# Mutations in an antibody Fv against a Corynebacterium antitoxin

The target is a ribbon-helix-helix domain protein from Corynebacterium, the antitoxin component of a toxin-antitoxin system.

Target sequence: MRIEAIEISQHEGDTLYFRTEHPETGEDRVAQLREAIENGTEFTAEDLLGRIQTIHPDNIEIWEKRRVEDTAL

Starting Fv, numbered sequentially along each chain: VH: EVQLVQSGAEVKKPGASVKVSCKASGYSITYQWMHWVRQAPGQGLEWIGGIYPKDGDTKYRQKFQGRVTMTADTSTSTVYMELSSLRSEDTAVYYCARGMLGDGRRGELGAMRVWGQGTLVTVSS VL: DVQVTQSPSSLSASVGDRVTITCRSSQSVTDSNGNSDLSWYLHKPGKAPQLLIYEGSVRKSGVPDRFSGSGSGTDFTLTISSLQPEDFATYYCMQYYEAPATFGQGTKVEIK

This is the structural model for those sequences.
Amino acid sequence: MRIEAIEISQHEGDTLYFRTEHPETGEDRVAQLREAIENGTEFTAEDLLGRIQTIHPDNIEIWEKRRVEDTAL
Amino acid sequence: EVQLVQSGAEVKKPGASVKVSCKASGYSITYQWMHWVRQAPGQGLEWIGGIYPKDGDTKYRQKFQGRVTMTADTSTSTVYMELSSLRSEDTAVYYCARGMLGDGRRGELGAMRVWGQGTLVTVSS
Amino acid sequence: DVQVTQSPSSLSASVGDRVTITCRSSQSVTDSNGNSDLSWYLHKPGKAPQLLIYEGSVRKSGVPDRFSGSGSGTDFTLTISSLQPEDFATYYCMQYYEAPATFGQGTKVEIK
Repeated sequence: MRIEAIEISQHEGDTLYFRTEHPETGEDRVAQLREAIENGTEFTAEDLLGRIQTIHPDNIEIWEKRRVEDTAL
Repeated sequence: EVQLVQSGAEVKKPGASVKVSCKASGYSITYQWMHWVRQAPGQGLEWIGGIYPKDGDTKYRQKFQGRVTMTADTSTSTVYMELSSLRSEDTAVYYCARGMLGDGRRGELGAMRVWGQGTLVTVSS
Repeated sequence: DVQVTQSPSSLSASVGDRVTITCRSSQSVTDSNGNSDLSWYLHKPGKAPQLLIYEGSVRKSGVPDRFSGSGSGTDFTLTISSLQPEDFATYYCMQYYEAPATFGQGTKVEIK
């Protein structure tokens, strides 16, 4: 099964993957990330492994939306 | 939130140099392109160049190559632009701006999200 | 270098009008992934420029939704769906696909 995910590579730390929407509320995670980057504020969300991650935009090396295999994560 | 505060207005004679500072508050400048843009009276916006503070990499518009030097001090979150051999046509408001990380691109210039207040540089005899 | 040309250079419009400004680049500023490195700014005398739109169509948070950006490749459009009194200003597009970053010459929007 393929899903659309946010892939975030960090200057320090692991590459992280997030759904583009909150699975329960439908909250737009891409918009949340863009706002965090715009404002220089932390981005907090559950990654694809079910772990809560907090990322400061200054630690983001690159991010992109991409389709990934759900089971591959 | 990131704010950029520039040094004050300058009056210079032709042939002199000017060094304008731009201090970021609230965040590191290390991994963001920092741009310099100017607007001469009655004219549009003109990109001068930029610096990537992590490694000091610079890119300059060709017309300024040889007259402009950009530097960064990450310990004080400050970038500088020095323009030498000033001419009357260098009279302008000089802005610094912080680039924004974009989708899918590493190390790219970025859109100019946050702007300094501007520094008027007047070159007159 | 990538050149960017705006049209029109100026326009007069009334409050409530739909305003369209175009920006054309001398080469594509859209990469193979569909990302457009084209931004739009609002500039009023005595103030710093303000980012409105980036990546061709992404509205910066806090920018009123009457502002929208569209286009790809070499042709881009800024649309103001219902002009307000505070919208008279000069508007600039900028490409940041490659250095040197380049601005269009600006479009002055005047209210009748």

All structures here are models, and the effects on binding are predicted from them rather than measured.

## Round 1: leucine in place of H:Gly104

H:Gly104, in CDR-H3, makes a backbone-to-backbone hydrogen bond with Trp63, on a target strand (H: and L: mark the heavy and light chains; target residues have no prefix). With leucine here, predicted affinity is lower, and the starting design remains the template. The variant has no reliable pose, but a side chain may crowd the closely paired backbones.

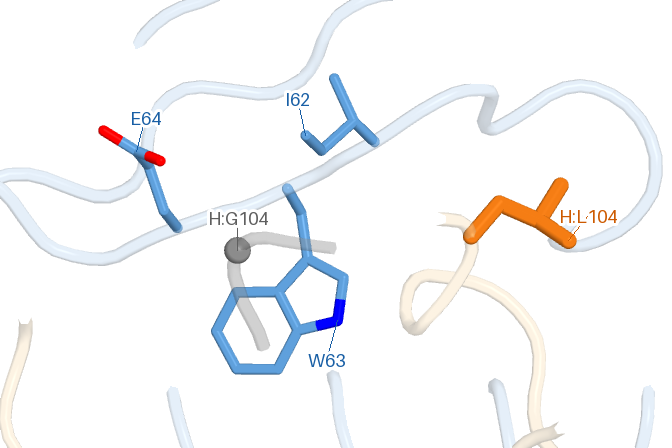
Leucine in place of H:Gly104, overlaid on the earlier pose near Ile62, Trp63 and Glu64, with the old residue gray, the new orange and the target blue. The close-ups each come from a single predicted structure, whose polar contacts are dashed; some don't hold up in repeat predictions, and the text doesn't count them.

## Round 2: methionine in place of H:Gly104

The same glycine, paired with Trp63, now becomes flexible, unbranched methionine. The calculation disfavors this too and cannot place the complex with confidence. Since two differently shaped side chains fare alike, the position probably needs glycine's small size or backbone freedom.

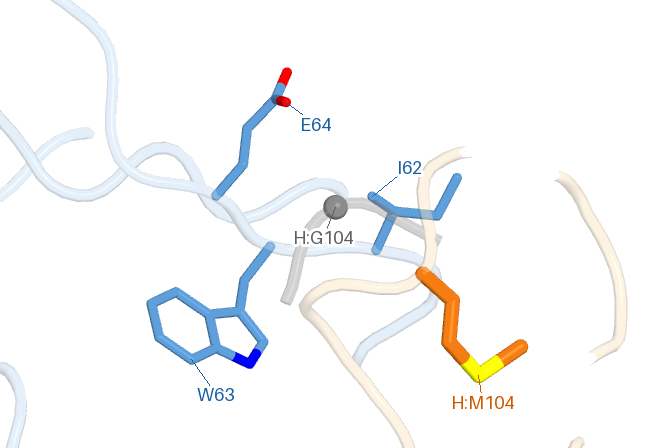
Methionine in place of H:Gly104, beside Ile62, Trp63 and Glu64.

## Round 3: threonine in place of H:Ser28, asparagine in place of H:Tyr31

In CDR-H1, the H:Ser28 backbone hydrogen-bonds to Asp58, and H:Tyr31 rests against His11. Mutating both is predicted to impair binding. No dependable pose emerges to explain why, and neither mutation can be blamed individually.

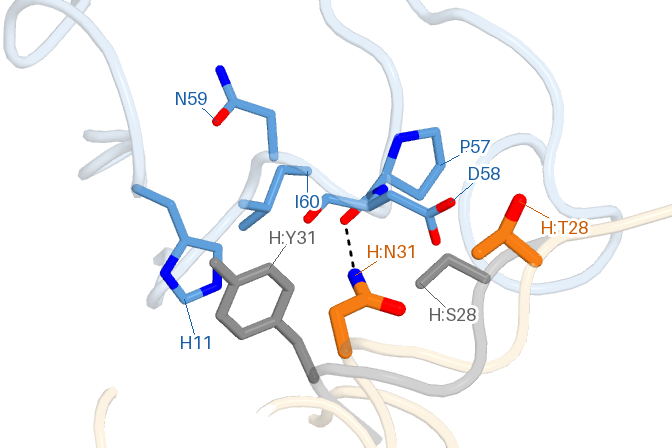
Threonine in place of H:Ser28 and asparagine in place of H:Tyr31, near His11, Asp58 and Asn59.

## Round 4: methionine in place of H:Arg105, alanine in place of L:Glu55

H:Arg105 in CDR-H3 only grazes Ile62, whereas L:Glu55 in CDR-L2 forms a salt bridge with Arg34. Predicted binding is weaker for the pair. The geometry is uncertain; alanine cannot keep the salt bridge, which is a plausible cause, though the methionine may contribute.

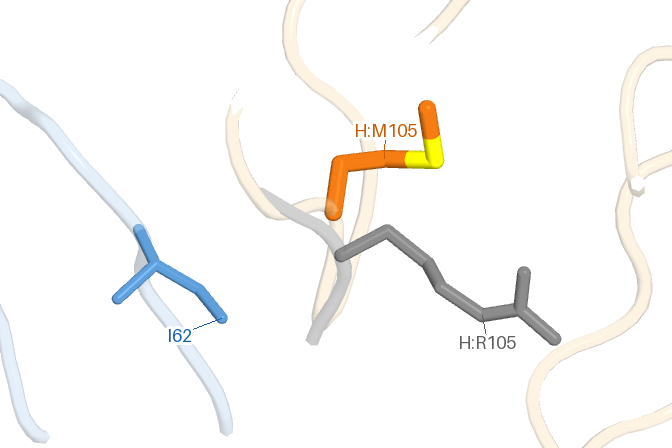
Methionine in place of H:Arg105, next to Ile62.

## Round 5: aspartate in place of H:Tyr27, glycine in place of H:Asp103

H:Tyr27 in CDR-H1 lies against Gly40 and hydrogen-bonds to the backbone of Asn39 and Gly40, while H:Asp103 in CDR-H3 contacts Trp63. The predicted effect is negative, so the template is still the starting design. The model settles on no clear arrangement. Aspartate may be too short to replace tyrosine, or glycine may loosen the loop.

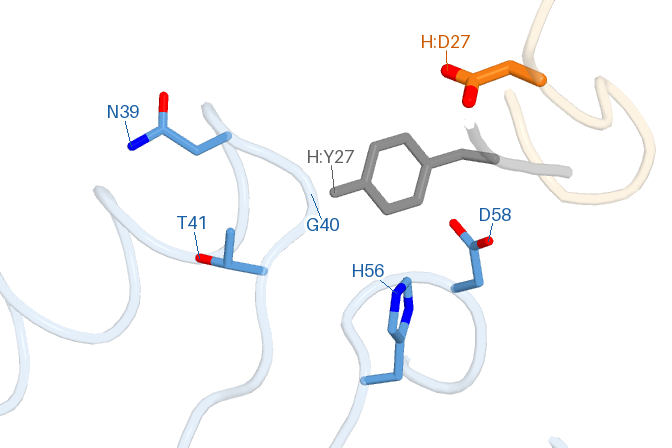
Aspartate in place of H:Tyr27, near Asn39, Gly40 and Asp58.

## Round 6: asparagine in place of H:Arg113

H:Arg113, at the base of CDR-H3, leans on the helical residue Glu38 and hydrogen-bonds to its backbone. With asparagine, predicted affinity is much higher, and this variant becomes the template.

Asparagine keeps the hydrogen bond without the packing. Elsewhere, H:Arg98 gains a hydrogen bond to the Ile37 backbone, and H:Ser28 settles against Asp58. A smaller side chain probably lets the neighboring residues seat better, even though a positive charge might seem a natural match for this acidic helix.

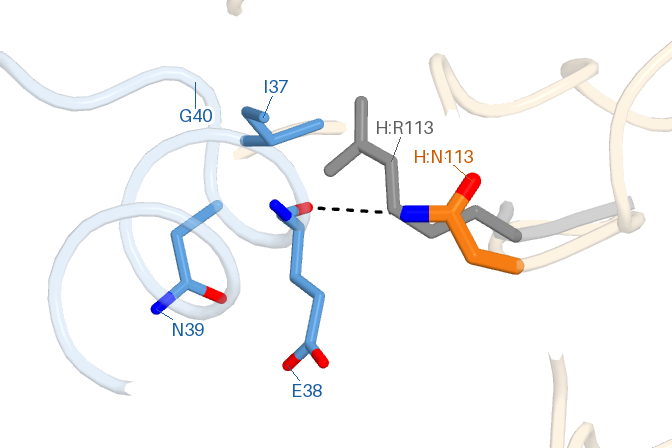
Asparagine in place of H:Arg113, with Ile37, Glu38, Asn39 and Gly40.

## Round 7: proline in place of H:Asp103, isoleucine in place of L:Val58

In the new template, H:Asp103 touches Trp63 and hydrogen-bonds to the Lys65 backbone, and L:Val58 in CDR-L2 contacts Arg34. Together the mutations are predicted to improve binding, and both are carried forward.

Each new residue keeps its packing partner, although the bond to Lys65 goes. L:Asn33 now touches and hydrogen-bonds to Glu64, while L:Asp31 comes near that like charge. H:Ser28 loses its packing with Asp58, as does L:Ser61 with Glu35. A stiffer, less acidic CDR-H3 or a larger nonpolar surface against Arg34 could explain the gain.

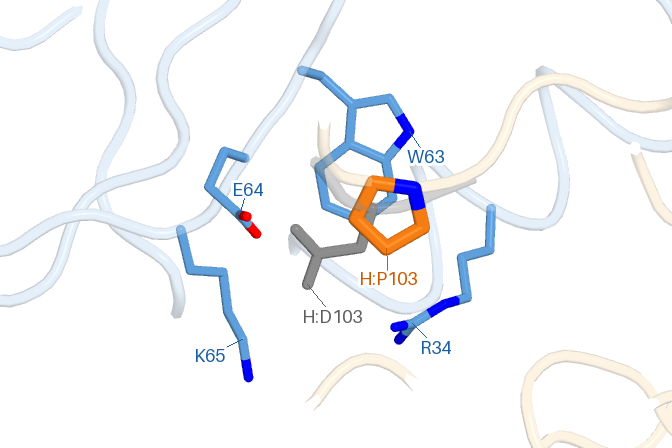
Proline in place of H:Asp103, among Arg34, Trp63, Glu64 and Lys65.

## Round 8: tyrosine in place of L:Asn35

L:Asn35 in CDR-L1 hydrogen-bonds to Glu64. Tyrosine leaves predicted binding about the same and is not kept. The ring merely brushes Arg34 and Lys65, and both the hydrogen bond and the L:Asn33 packing are lost. L:Asp31 also leaves the vicinity of Glu64, so reduced repulsion may offset those losses.

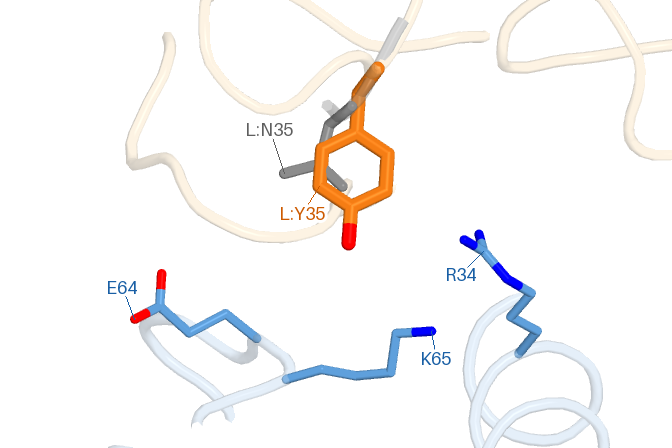
Tyrosine in place of L:Asn35, near Arg34, Glu64 and Lys65.

## Round 9: asparagine in place of H:Tyr31

The tyrosine lying against His11 is now mutated alone. The predicted effect is neutral, and the template stands. Asparagine still contacts His11 and adds a hydrogen bond to the Asp58 backbone, so the aromatic ring appears dispensable. This casts suspicion on the threonine in round 3, although the template was different then.

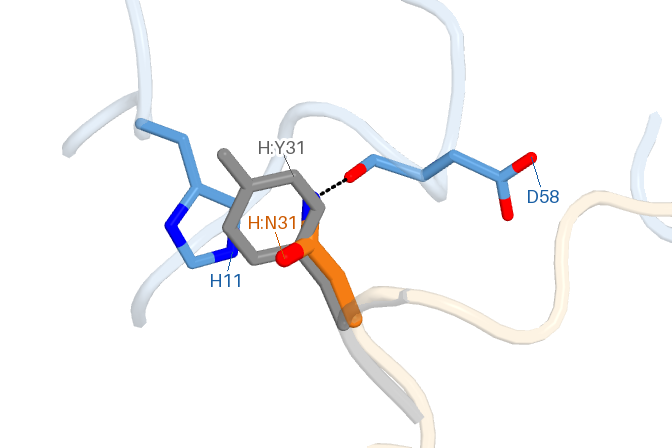
Asparagine in place of H:Tyr31, with His11 and Asp58.

## Round 10: serine in place of H:Pro103

H:Pro103 sits against Trp63. Predicted affinity hardly changes with serine, so proline stays. Serine makes the same contact; packing returns at Asp58 and Glu35, while CDR-L1 loses some of its hold on Glu64. Proline's rigidity therefore seems unnecessary, and the gain in round 7 may owe more to removing aspartate or adding isoleucine.

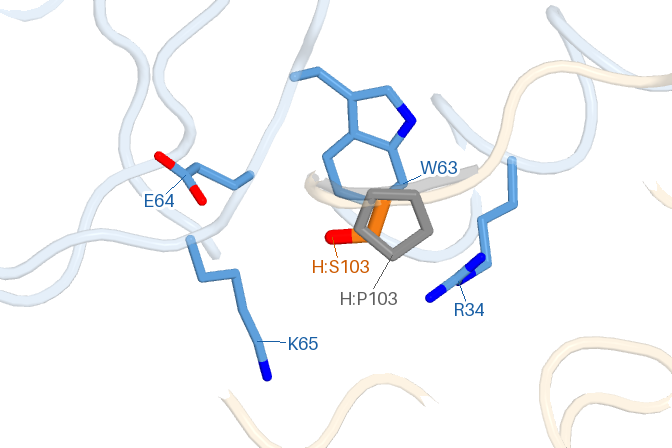
Serine in place of H:Pro103, among Arg34, Trp63, Glu64 and Lys65.

## Round 11: tyrosine in place of H:Gly102, phenylalanine in place of L:Tyr54

H:Gly102 in CDR-H3 just reaches Trp63. The framework residue L:Tyr54 lies against Arg34 and Glu38 and hydrogen-bonds to the latter. The calculation strongly disfavors the pair and yields no trustworthy pose. Phenylalanine lacks the hydroxyl for that bond, and a ring at H:102 may distort the loop; either could be responsible.

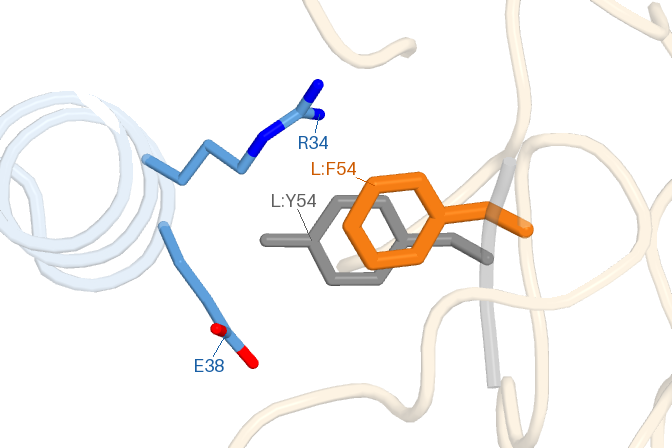
Phenylalanine in place of L:Tyr54, beside Arg34 and Glu38.

## Round 12: asparagine in place of L:Ser61

L:Ser61 in CDR-L2 hydrogen-bonds to Glu38 through both backbone and side chain. With asparagine, predicted binding is essentially unchanged, and serine is retained. Only the backbone bond survives, while H:Gln32 gains a bond to Asp58. Either the hydroxyl matters little or the new bond compensates.

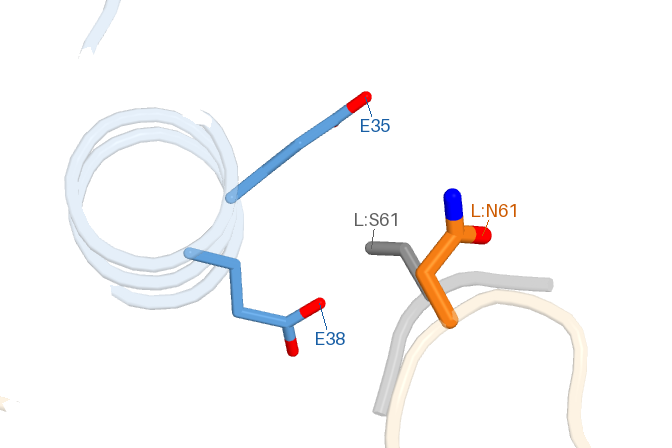
Asparagine in place of L:Ser61, near Glu35 and Glu38.

## Round 13: tryptophan in place of L:Glu55

A large aromatic residue replaces the salt-bridge partner of Arg34. Predicted affinity is far lower. The model cannot say reliably how this variant sits, but loss of the charge pair, perhaps aggravated by bulk, would fit both this result and round 4.

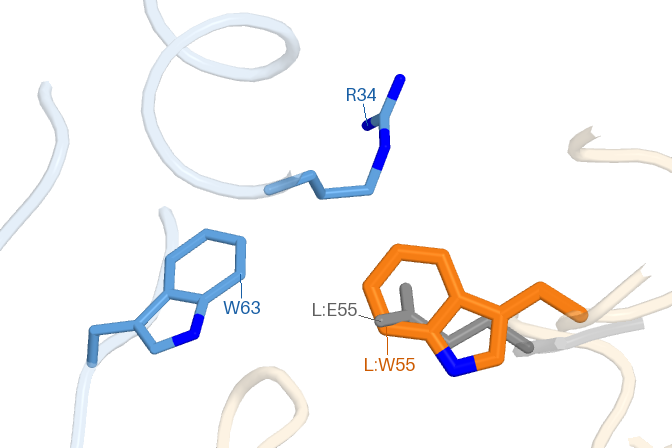
Tryptophan in place of L:Glu55, with Arg34 and Trp63.

## Round 14: arginine in place of L:Glu55, glycine in place of L:Ser61

These mutations reverse the charge facing Arg34 and remove the serine hydroxyl that bonds to Glu38. The predicted effect is strongly negative, and the template is unchanged.

L:Arg55 finds no stable partner, while L:Gly61 keeps the backbone bond. Contacts with Glu64 thin out, although H:Ser28 and H:Arg106 gain packing with Asp58 and Glu61, respectively. Because round 12 tolerates loss of the hydroxyl, charge reversal is the likelier cause.

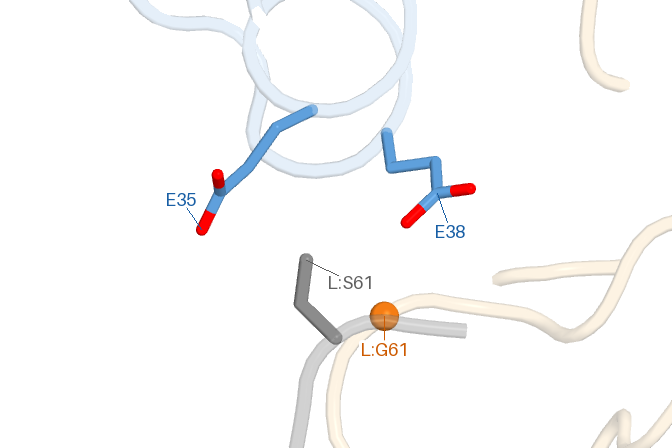
Glycine in place of L:Ser61, near Glu35 and Glu38.

## Round 15: leucine in place of H:Gly102

This glycine makes only glancing contact with Trp63. Leucine is predicted to impair binding and is not kept. It touches Trp63 just as lightly, and L:Asn33 lets go of Glu64, despite gains at Glu35 and Asp58. The extra bulk seems to shift the interface without adding useful packing of its own.

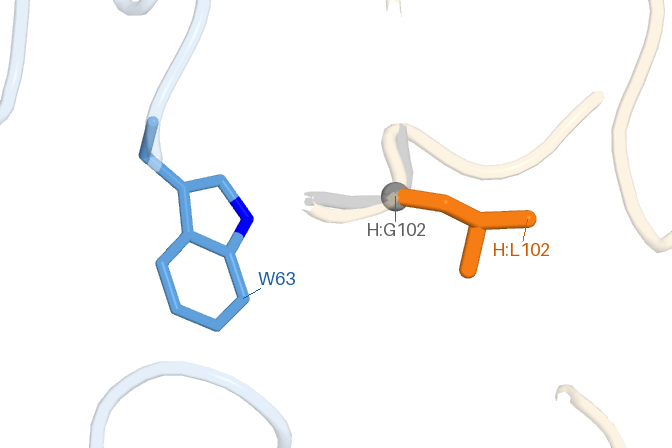
Leucine in place of H:Gly102, next to Trp63.

## Round 16: arginine in place of H:Tyr31

The tyrosine against His11 gives way to a long, positively charged side chain. Predicted binding is stronger, and the variant becomes the template.

Arginine keeps the His11 contact, hydrogen-bonds to the Asp58 backbone and forms a salt bridge with Glu12; H:Gln32 also bonds to Asp58. Those hydrogen bonds appear without benefit in rounds 9 and 12, so the salt bridge is the most likely source of the gain.

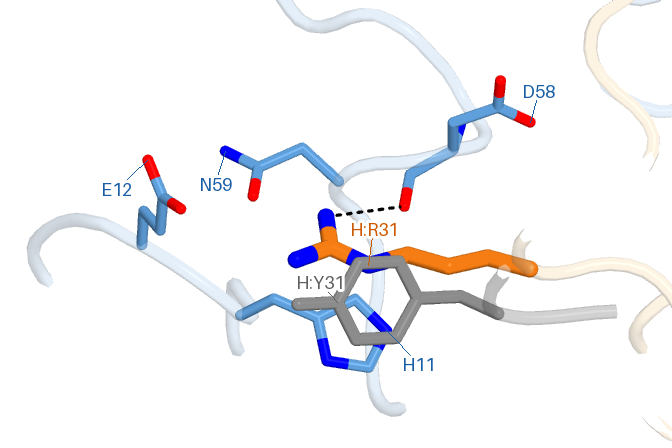
Arginine in place of H:Tyr31, with His11, Glu12, Asp58 and Asn59.

## The resulting design and what the target wants

The highest-ranked variant is that of round 16: VH: EVQLVQSGAEVKKPGASVKVSCKASGYSITRQWMHWVRQAPGQGLEWIGGIYPKDGDTKYRQKFQGRVTMTADTSTSTVYMELSSLRSEDTAVYYCARGMLGPGRRGELGAMNVWGQGTLVTVSS VL: DVQVTQSPSSLSASVGDRVTITCRSSQSVTDSNGNSDLSWYLHKPGKAPQLLIYEGSIRKSGVPDRFSGSGSGTDFTLTISSLQPEDFATYYCMQYYEAPATFGQGTKVEIK

It differs from the start by H:Arg31, H:Pro103, H:Asn113 and L:Ile58. Its predicted affinity is much higher, though the modelled interface is only moderately confident.

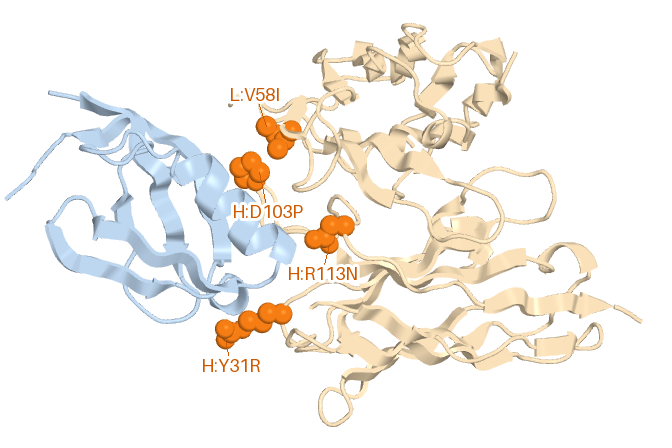
The whole final complex, with the target pale blue, the binder pale orange and side chains that differ from the start as orange spheres.

Along the target strand, the predictions favor H:Gly104 pairing with the Trp63 backbone, supported by nonpolar H:Leu101 against Ile60 and Trp63 and by proline or serine at H:103. L:Asn33 and L:Asn35 offer hydrogen bonds to Glu64.

At the helix, they favor acidic L:Glu55 and an aliphatic residue at L:58 facing Arg34, with compact, polar H:Asn113 at the Glu38 backbone. H:Arg98, H:Met100, L:Tyr54 and L:Ser61 also surround Glu38, though only the serine is varied alone. At H:31, they favor a positive side chain long enough to reach Glu12.

The calculation disfavors bulk in place of H:Gly102 or H:Gly104, arginine at H:113, and every tested variant that gives up the salt bridge between L:Glu55 and Arg34.